# Designing a minibinder for a polysaccharide pyruvyl transferase domain-containing protein

The target is a polysaccharide pyruvyl transferase domain-containing protein from the Klebsiella/Raoultella group.

Target sequence: MYLLSRSQSFYGTSLHGVITAMSFGIPHFCLNEKIDKITSFVKTWSVDPFITPIEVTDIKDMVIQMEKFDNTDLLSAVSRSQAIISASLNKISNML

Starting binder: PSEFSPLEESEEEEAQLEFFLALMKGADPEGTERFFRRVAKKFRGKTRKEIKEIILDALKDAPESFAELFASVVAAEVQKRQ

Computed backbone of the complex, before any changes:
Amino acid sequence: MYLLSRSQSFYGTSLHGVITAMSFGIPHFCLNEKIDKITSFVKTWSVDPFITPIEVTDIKDMVIQMEKFDNTDLLSAVSRSQAIISASLNKISNML
Amino acid sequence: PSEFSPLEESEEEEAQLEFFLALMKGADPEGTERFFRRVAKKFRGKTRKEIKEIILDALKDAPESFAELFASVVAAEVQKRQ
Repeated sequence: MYLLSRSQSFYGTSLHGVITAMSFGIPHFCLNEKIDKITSFVKTWSVDPFITPIEVTDIKDMVIQMEKFDNTDLLSAVSRSQAIISASLNKISNML
Repeated sequence: PSEFSPLEESEEEEAQLEFFLALMKGADPEGTERFFRRVAKKFRGKTRKEIKEIILDALKDAPESFAELFASVVAAEVQKRQ
């Protein structure tokens, strides 16, 4: 288990890291705009400000900004996806 | 401008499958495991493509992009269990 908690943030170039952080409702920033699979993913499934990659030189300031991060919108997006998943699981289970 | 390489689409699809599976396990890890075991038993002997088509049909009333992703995750997990 990585050291991911409600007080931690993810900054990196790992899709798994972004996905894990998003699932826990914590900040998740991609450091390289050229990694299309991460940028496409966050634009589809995440919310601002995590949709836009940042530079390594931005991390210090972003860490400060994220000390007061409100994850309400992020958790709502995750919850909506999970609700659709649960409904689909039930539908398939009922046809078995 | 033309749409792009099959490799880029495959990598994007793989990323979305990882996300979807993580969401399923995060929501209900024991329920997700029971679901996959039941589906794998029901569809024993079917190909990945056949399983995906069955799930897509069952979810035809759901948003298309969601149904595609869900069906792909289920088909992949069932194949691993055969």

Every structure and binding outcome here comes from prediction rather than measurement.

## Round 1: p.Phe35Val

Phe35, on binder helix 2, rests against target Leu89 and Ile92. With p.Phe35Val, the prediction is a better binder, which becomes the incumbent, the design that subsequent substitutions build on. Valine keeps both partners while helix 1 contacts rearrange, suggesting that a smaller hydrophobic group lets the binder settle more comfortably.

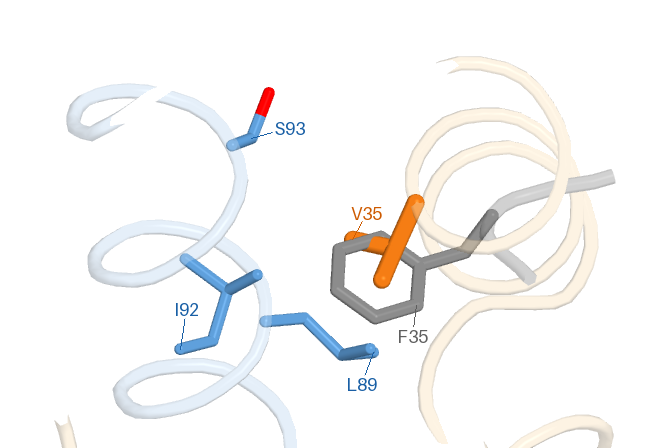
Binder p.Phe35Val (old side chain gray, new orange) with target Leu89, Ile92 and Ser93 (blue). Here and below, any dashes link polar atoms that lie close in one sampled model; a bond that most other predictions lack is treated as absent in the text.

## Round 2: p.Val39Leu, p.Ala58Trp

Binder Val39 touches target Leu96, while Ala58, on binder helix 3, meets target Met95 and forms a backbone hydrogen bond to Lys91. Built from the incumbent, this variant is modelled as the weaker binder. Both new side chains reach target Ile92, but binder Leu59 loses it and the hydrogen bond disappears, possibly through crowding.

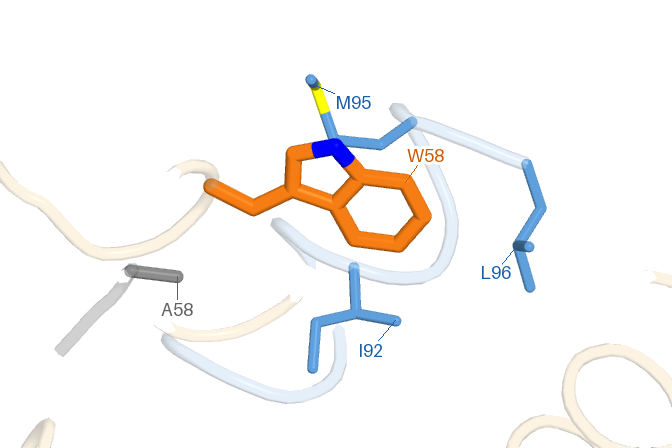
Binder p.Ala58Trp with target Ile92, Met95 and Leu96.

## Round 3: p.Phe19Thr

Phe19, on binder helix 1, contacts target Ile19, Ser23 and Phe41. Predicted affinity stays about the same, so the incumbent stands. Threonine touches target His16 and Ile19; the aromatic ring appears dispensable.

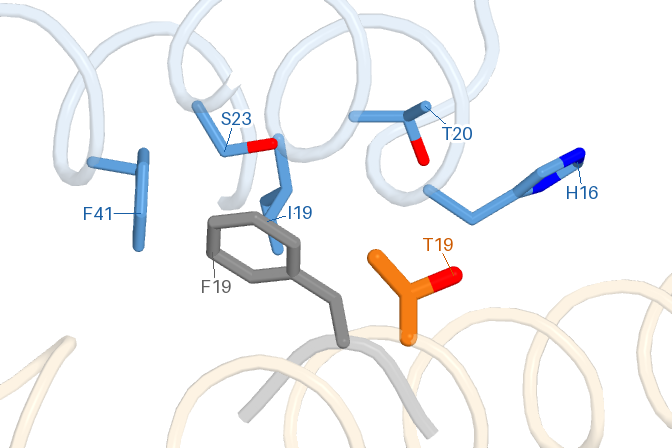
Binder p.Phe19Thr with target His16, Ile19, Thr20, Ser23 and Phe41.

## Round 4: p.Val35Glu

Binder Val35 sits against target Leu89 and Ile92. The prediction for p.Val35Glu: a worse binder. Glutamate hydrogen-bonds to target Ser93 but leaves Ile92, and the binder moves. The new bond probably cannot repay the cost of placing charge on a hydrophobic patch.

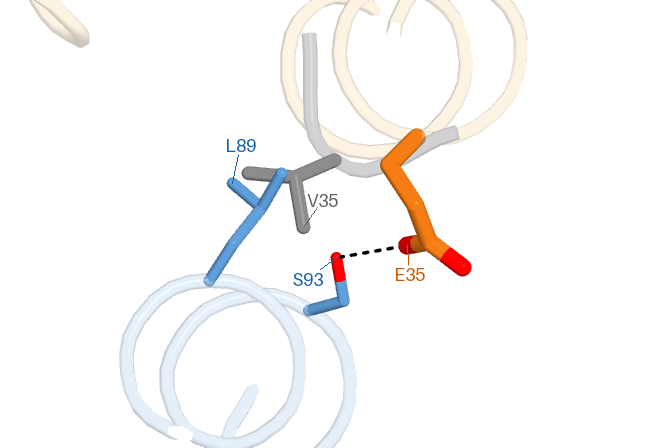
Binder p.Val35Glu with target Leu89 and Ser93, the old binder overlaid on the new pose.

## Round 5: p.Glu12Asp, p.Ala27Leu, p.Arg34Leu

Binder Glu12 touches target Leu15 and hydrogen-bonds to its backbone. Binder Ala27 meets target Gln82 and Ile85, and binder Arg34 grazes target Ser93. The variant is predicted to be weaker than the incumbent. Both leucines keep their predecessors' partners, but the shorter aspartate holds no lasting contact, a plausible cause.

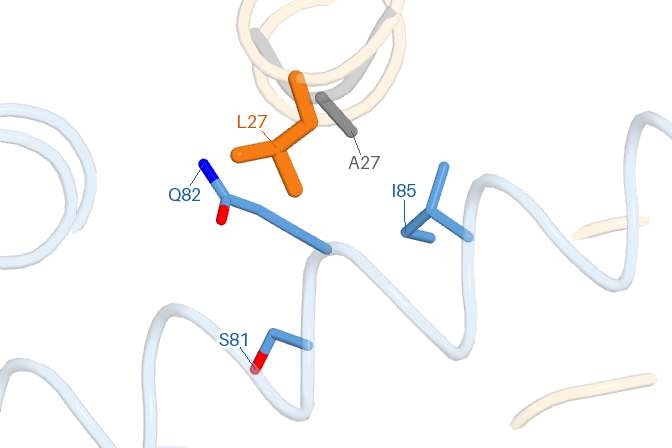
Binder p.Ala27Leu with target Ser81, Gln82 and Ile85, the old binder overlaid on the new pose.

## Round 6: p.Ala15Gly, p.Val35Glu, p.Arg38Gln

Binder Ala15, Val35 and Arg38 touch target His16, the Leu89/Ile92 pair and Leu96, respectively. Predicted affinity goes down. The binder shifts, and these positions give up target His16, Ile92 and Leu96, although glutamate again bonds to Ser93. Since p.Val35Glu is unfavorable alone, it likely contributes here.

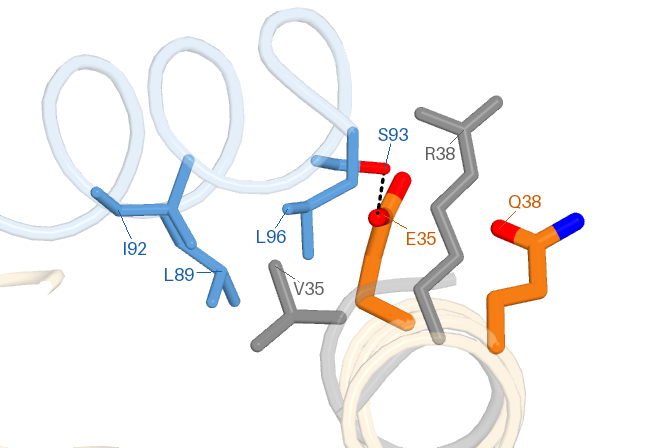
Binder p.Val35Glu and p.Arg38Gln with target Leu89, Ile92, Ser93 and Leu96.

## Round 7: p.Phe19Thr, p.Phe20Met, p.Ala27Leu

Binder Phe19 contacts target Ile19, Ser23 and Phe41. Binder Phe20 and Ala27 share target Ile85 and touch Trp45 and Gln82, respectively. The computed result: a better binder, and the new incumbent.

The binder repositions, with threonine on target Phe41, leucine on Ser81 and Gln82, and methionine only brushing Trp45 and Ile85. Binder Glu18 gains a salt bridge to target Lys37, and binder Asp28 a hydrogen bond to target Ser86. These polar links may explain the gain, but no single substitution can be credited.

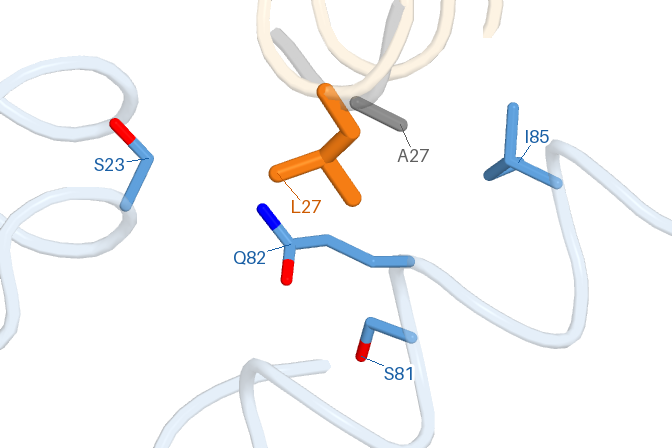
Binder p.Ala27Leu with target Ser23, Ser81, Gln82 and Ile85, the old binder overlaid on the new pose.

## Round 8: p.Val39Ala, p.Lys42Arg, p.Ala62Glu

Binder Val39 and Lys42 both touch target Leu96; Ala62, in a binder loop, has no regular partner. This variant is modelled as stronger and replaces the incumbent. Alanine and arginine retain target Leu96, while glutamate forms a salt bridge with Lys91. That charge pairing is a likely contributor, though it is not tested alone.

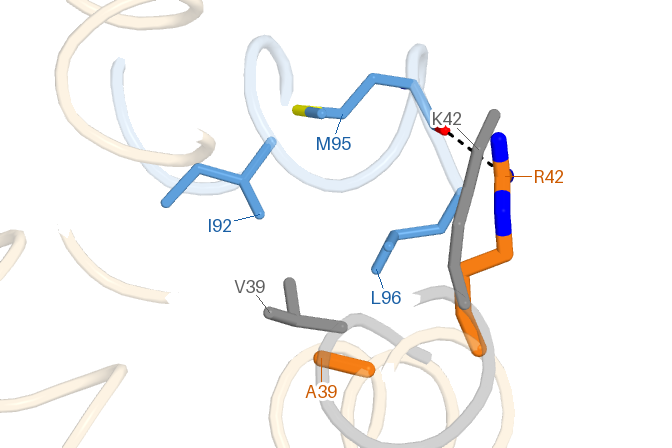
Binder p.Lys42Arg and p.Val39Ala with target Ile92, Met95 and Leu96.

## Round 9: p.Phe70Tyr

Phe70, on binder helix 4, lies against target Ser88, Leu89 and Ile92. Predicted affinity for p.Phe70Tyr falls. Tyrosine sustains none of these contacts, presumably because its hydroxyl is costly to bury on a largely nonpolar surface.

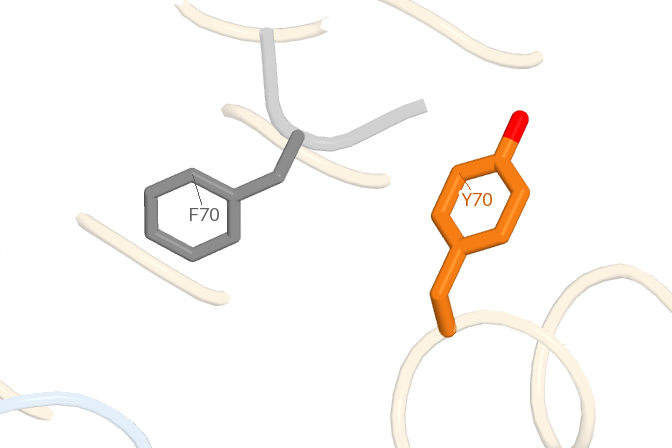
Binder p.Phe70Tyr, the old binder overlaid on the new pose, with no target residue near enough to draw.

## Round 10: p.Thr19Ile, p.Ile55Val, p.Glu62Lys

Binder Thr19 touches target Leu15 and Phe41, binder Ile55 meets target Ile92, and binder Glu62 pairs with target Lys91. The prediction: a worse binder. Isoleucine contacts target Lys37 and Phe41, and valine keeps Ile92, but the salt bridge is gone. Placing lysine near target Lys91 probably swaps attraction for repulsion.

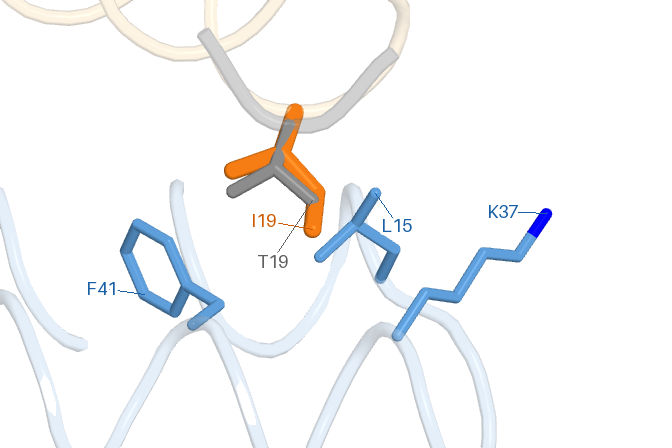
Binder p.Thr19Ile with target Leu15, Lys37 and Phe41.

## Round 11: p.Glu18Pro, p.Arg42Leu, p.Leu59Met

Binder Glu18 pairs with target Lys37, binder Arg42 touches target Leu96, and binder Leu59 meets target Ser88, Lys91 and Ile92. The variant is predicted to be far weaker than the incumbent. It cannot be placed reliably on the target, so contacts offer no explanation. Proline removes a charge and may distort helix 1.

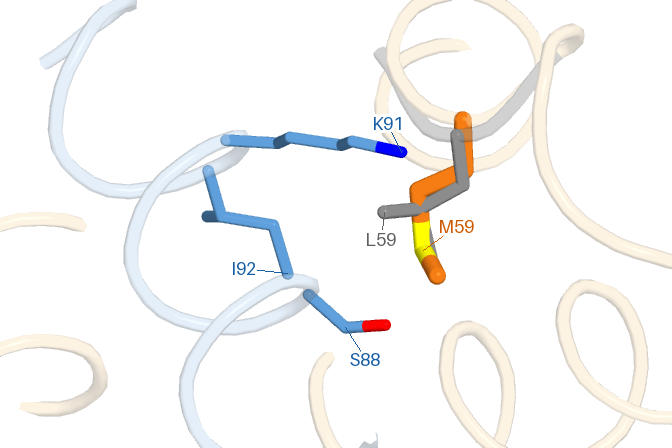
Binder p.Leu59Met with target Ser88, Lys91 and Ile92, the variant overlaid on the earlier design's pose.

## Round 12: p.Met24Phe, p.Gly31Val, p.Thr32Trp

Binder Met24 rests on target Ile85, while binder Gly31 and Thr32 skim target Leu89. Predicted affinity drops sharply. Phenylalanine adds target Gln82 and tryptophan leans on Leu89, while valine finds no lasting partner. The binder moves, its Glu18 salt bridge breaks, and its Leu23 leaves target Trp45 and Ile85. The combined bulk may force a poorer fit.

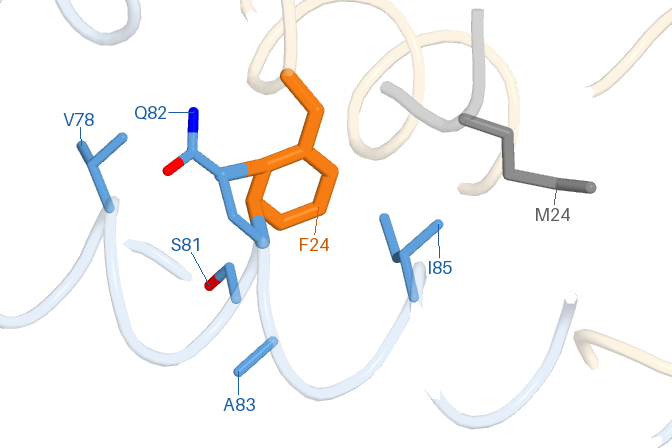
Binder p.Met24Phe with target Val78, Ser81, Gln82, Ala83 and Ile85, the old binder overlaid on the new pose.

## Round 13: p.Glu3Ser, p.Leu27Ala, p.Val35Phe

Binder Glu3 has no stable partner. Binder Leu27 contacts target Ser23, Ser81 and Gln82, and binder Val35 touches target Leu89 and Ile92. The computed result: a far worse binder. Serine stays unengaged, alanine merely grazes target Gln82, and phenylalanine adds Leu96. Binder Leu23 loses target Phe41 and Trp45, and binder Asp28 its hydrogen bond, suggesting that the two reversions unseat helix 1.

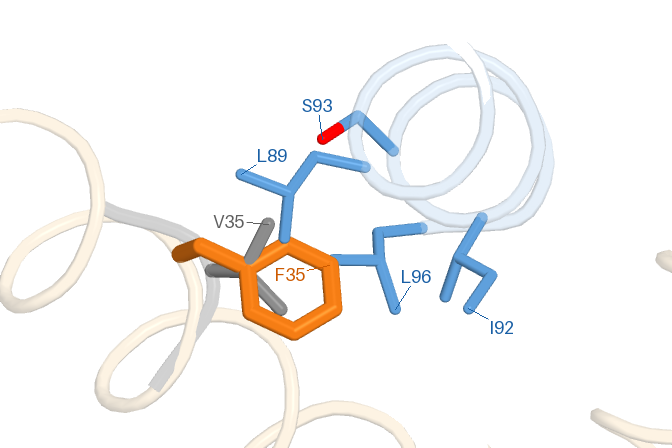
Binder p.Val35Phe with target Leu89, Ile92, Ser93 and Leu96.

## Round 14: p.Gly26Pro, p.Glu62Asp, p.Phe66Val

Binder Gly26 skims target Ile19 and Ser23, binder Glu62 pairs with target Lys91, and binder Phe66 spans target Trp45, Ile84 and Ile85. This variant is modelled as much weaker than the incumbent. Aspartate preserves its salt bridge, but valine misses target Ile85, the binder shifts, and its Glu18 parts from target Lys37. Both proline within helix 1 and the lost ring could contribute.

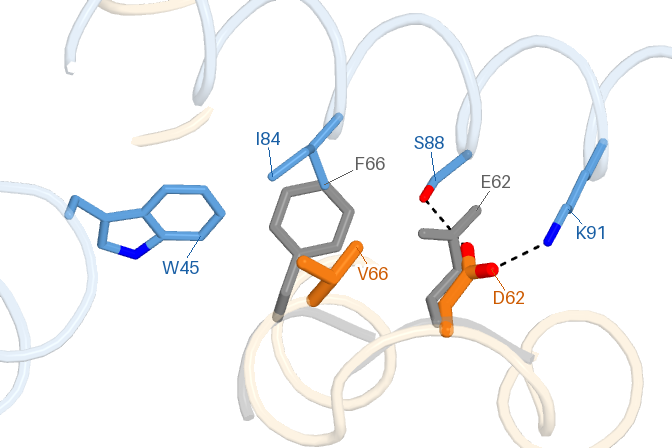
Binder p.Phe66Val and p.Glu62Asp with target Trp45, Ile84, Ser88 and Lys91, the old binder overlaid on the new pose.

## Round 15: p.Gly26Ala, p.Glu64Pro

Binder Gly26 lightly touches target Ile19 and Ser23; Glu64, on binder helix 4, makes no consistent contact. Predicted affinity rises greatly, and the variant becomes the incumbent. Neither position gains a partner, so contacts do not explain this. The fold may be steadier: alanine favors helices more than glycine does, and proline often suits a helix's start.

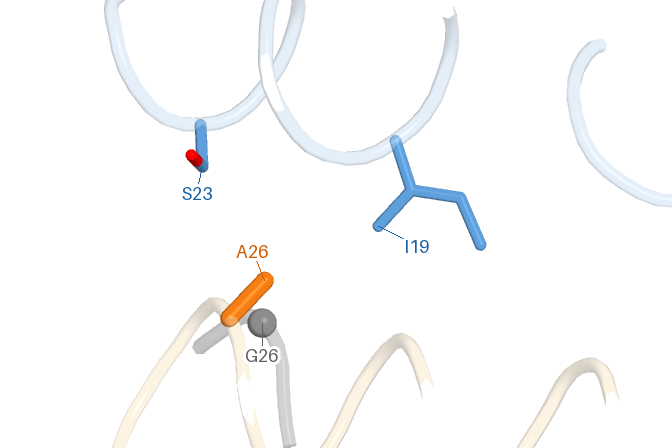
Binder p.Gly26Ala with target Ile19 and Ser23.

## Round 16: p.Glu18Asp, p.Phe66Val

Binder Glu18 touches target Leu15 and pairs with Lys37, while binder Phe66 covers target Trp45, Ile84, Ile85 and Ser88. The prediction: a worse binder. Neither replacement stays in contact with the target. Charge and hydrophobic character are conserved, so lost reach is the likely problem.

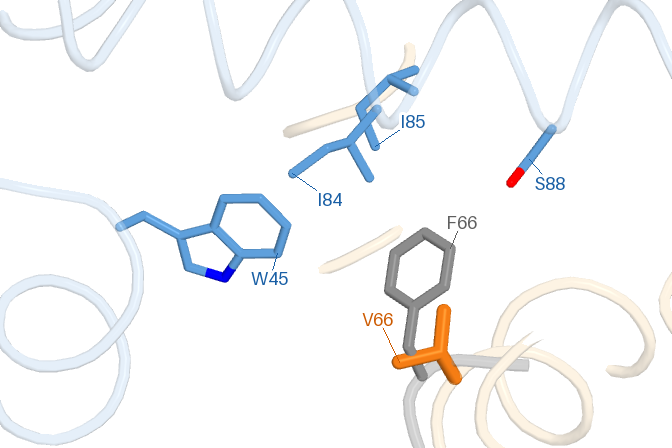
Binder p.Phe66Val with target Trp45, Ile84, Ile85 and Ser88.

## Round 17: p.Ala26Lys, p.Phe70Leu

Binder Ala26 brushes target Ile19 and Ser23, and binder Phe70 covers target Ser88, Leu89 and Ile92. The variant is expected to bind more weakly than the incumbent. Lysine lies against target Ile19 and hydrogen-bonds to Thr20, but leucine retains only Ile92. Losing the ring's coverage may outweigh the new bond.

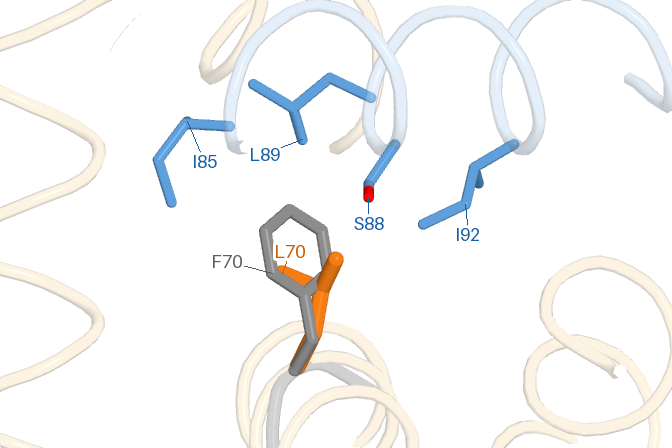
Binder p.Phe70Leu with target Ile85, Ser88, Leu89 and Ile92.

## Round 18: p.Val35Phe

Binder Val35 contacts target Leu89 and Ile92. Predicted affinity for p.Val35Phe goes down. The ring adds target Leu96, yet binder Leu27 loses target Ser23, and binder Asp28 loses target Ser86 and Leu89. Consistent with round 1, bulk here seems to disturb the fit nearby.

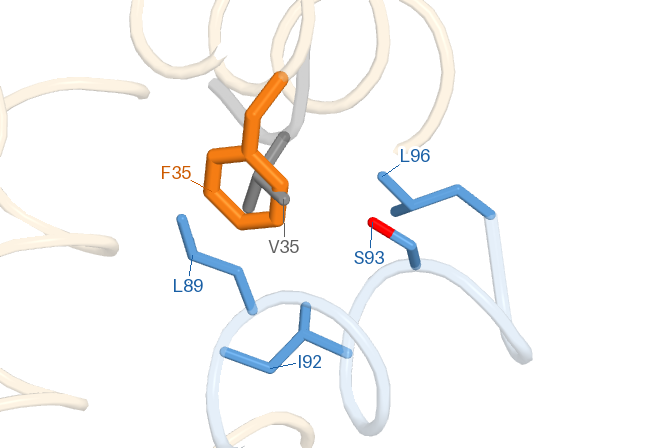
Binder p.Val35Phe with target Leu89, Ile92, Ser93 and Leu96.

## What the target wants from a binder

The best design comes from round 15 and is predicted to bind far better than the start. It carries p.Phe19Thr, p.Phe20Met, p.Gly26Ala, p.Ala27Leu, p.Phe35Val, p.Val39Ala, p.Lys42Arg, p.Ala62Glu and p.Glu64Pro.

Final binder: PSEFSPLEESEEEEAQLETMLALMKALDPEGTERVFRRAAKRFRGKTRKEIKEIILDALKDEPPSFAELFASVVAAEVQKRQ

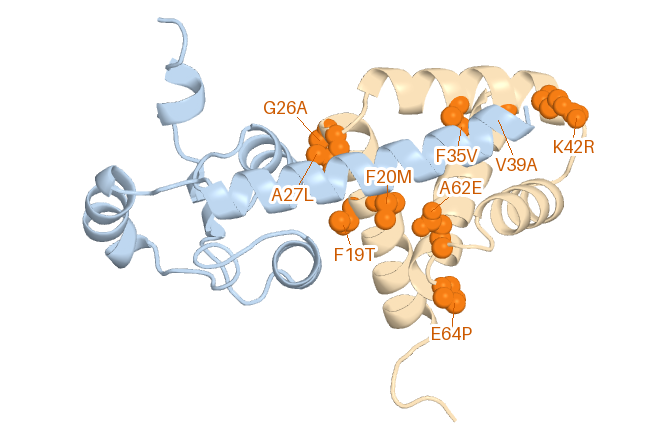
The final complex, with the target pale blue, the binder pale orange and side chains that differ from the start as orange spheres.

The predictions favor hydrophobic coverage of the target helix bearing Ile85, Leu89 and Ile92: phenylalanine at binder positions 66 and 70, compact valine at 35, and support from binder Met24, Ile55 and Leu59. On binder helix 1, the favored arrangement puts Leu23 against target Phe41 and Trp45, and binder Leu27 against target Ser81 and Gln82.

Around this core, they favor acidic side chains, with binder Glu18, Glu62 and Asp28 reaching target Lys37, Lys91 and Ser86, respectively. Binder Ala26 and Pro64 are favored as a pair, perhaps for supporting the fold. Of these preferences, only those at 35 and 70 rest on single substitutions.

The predictions disfavor glutamate or phenylalanine at binder position 35 and tyrosine at 70. Less certainly, the grouped substitutions argue against lysine at 62, shorter side chains at 18, 27, 66 or 70, proline within helix 1, and added bulk at 24, 31, 32, 39 or 58.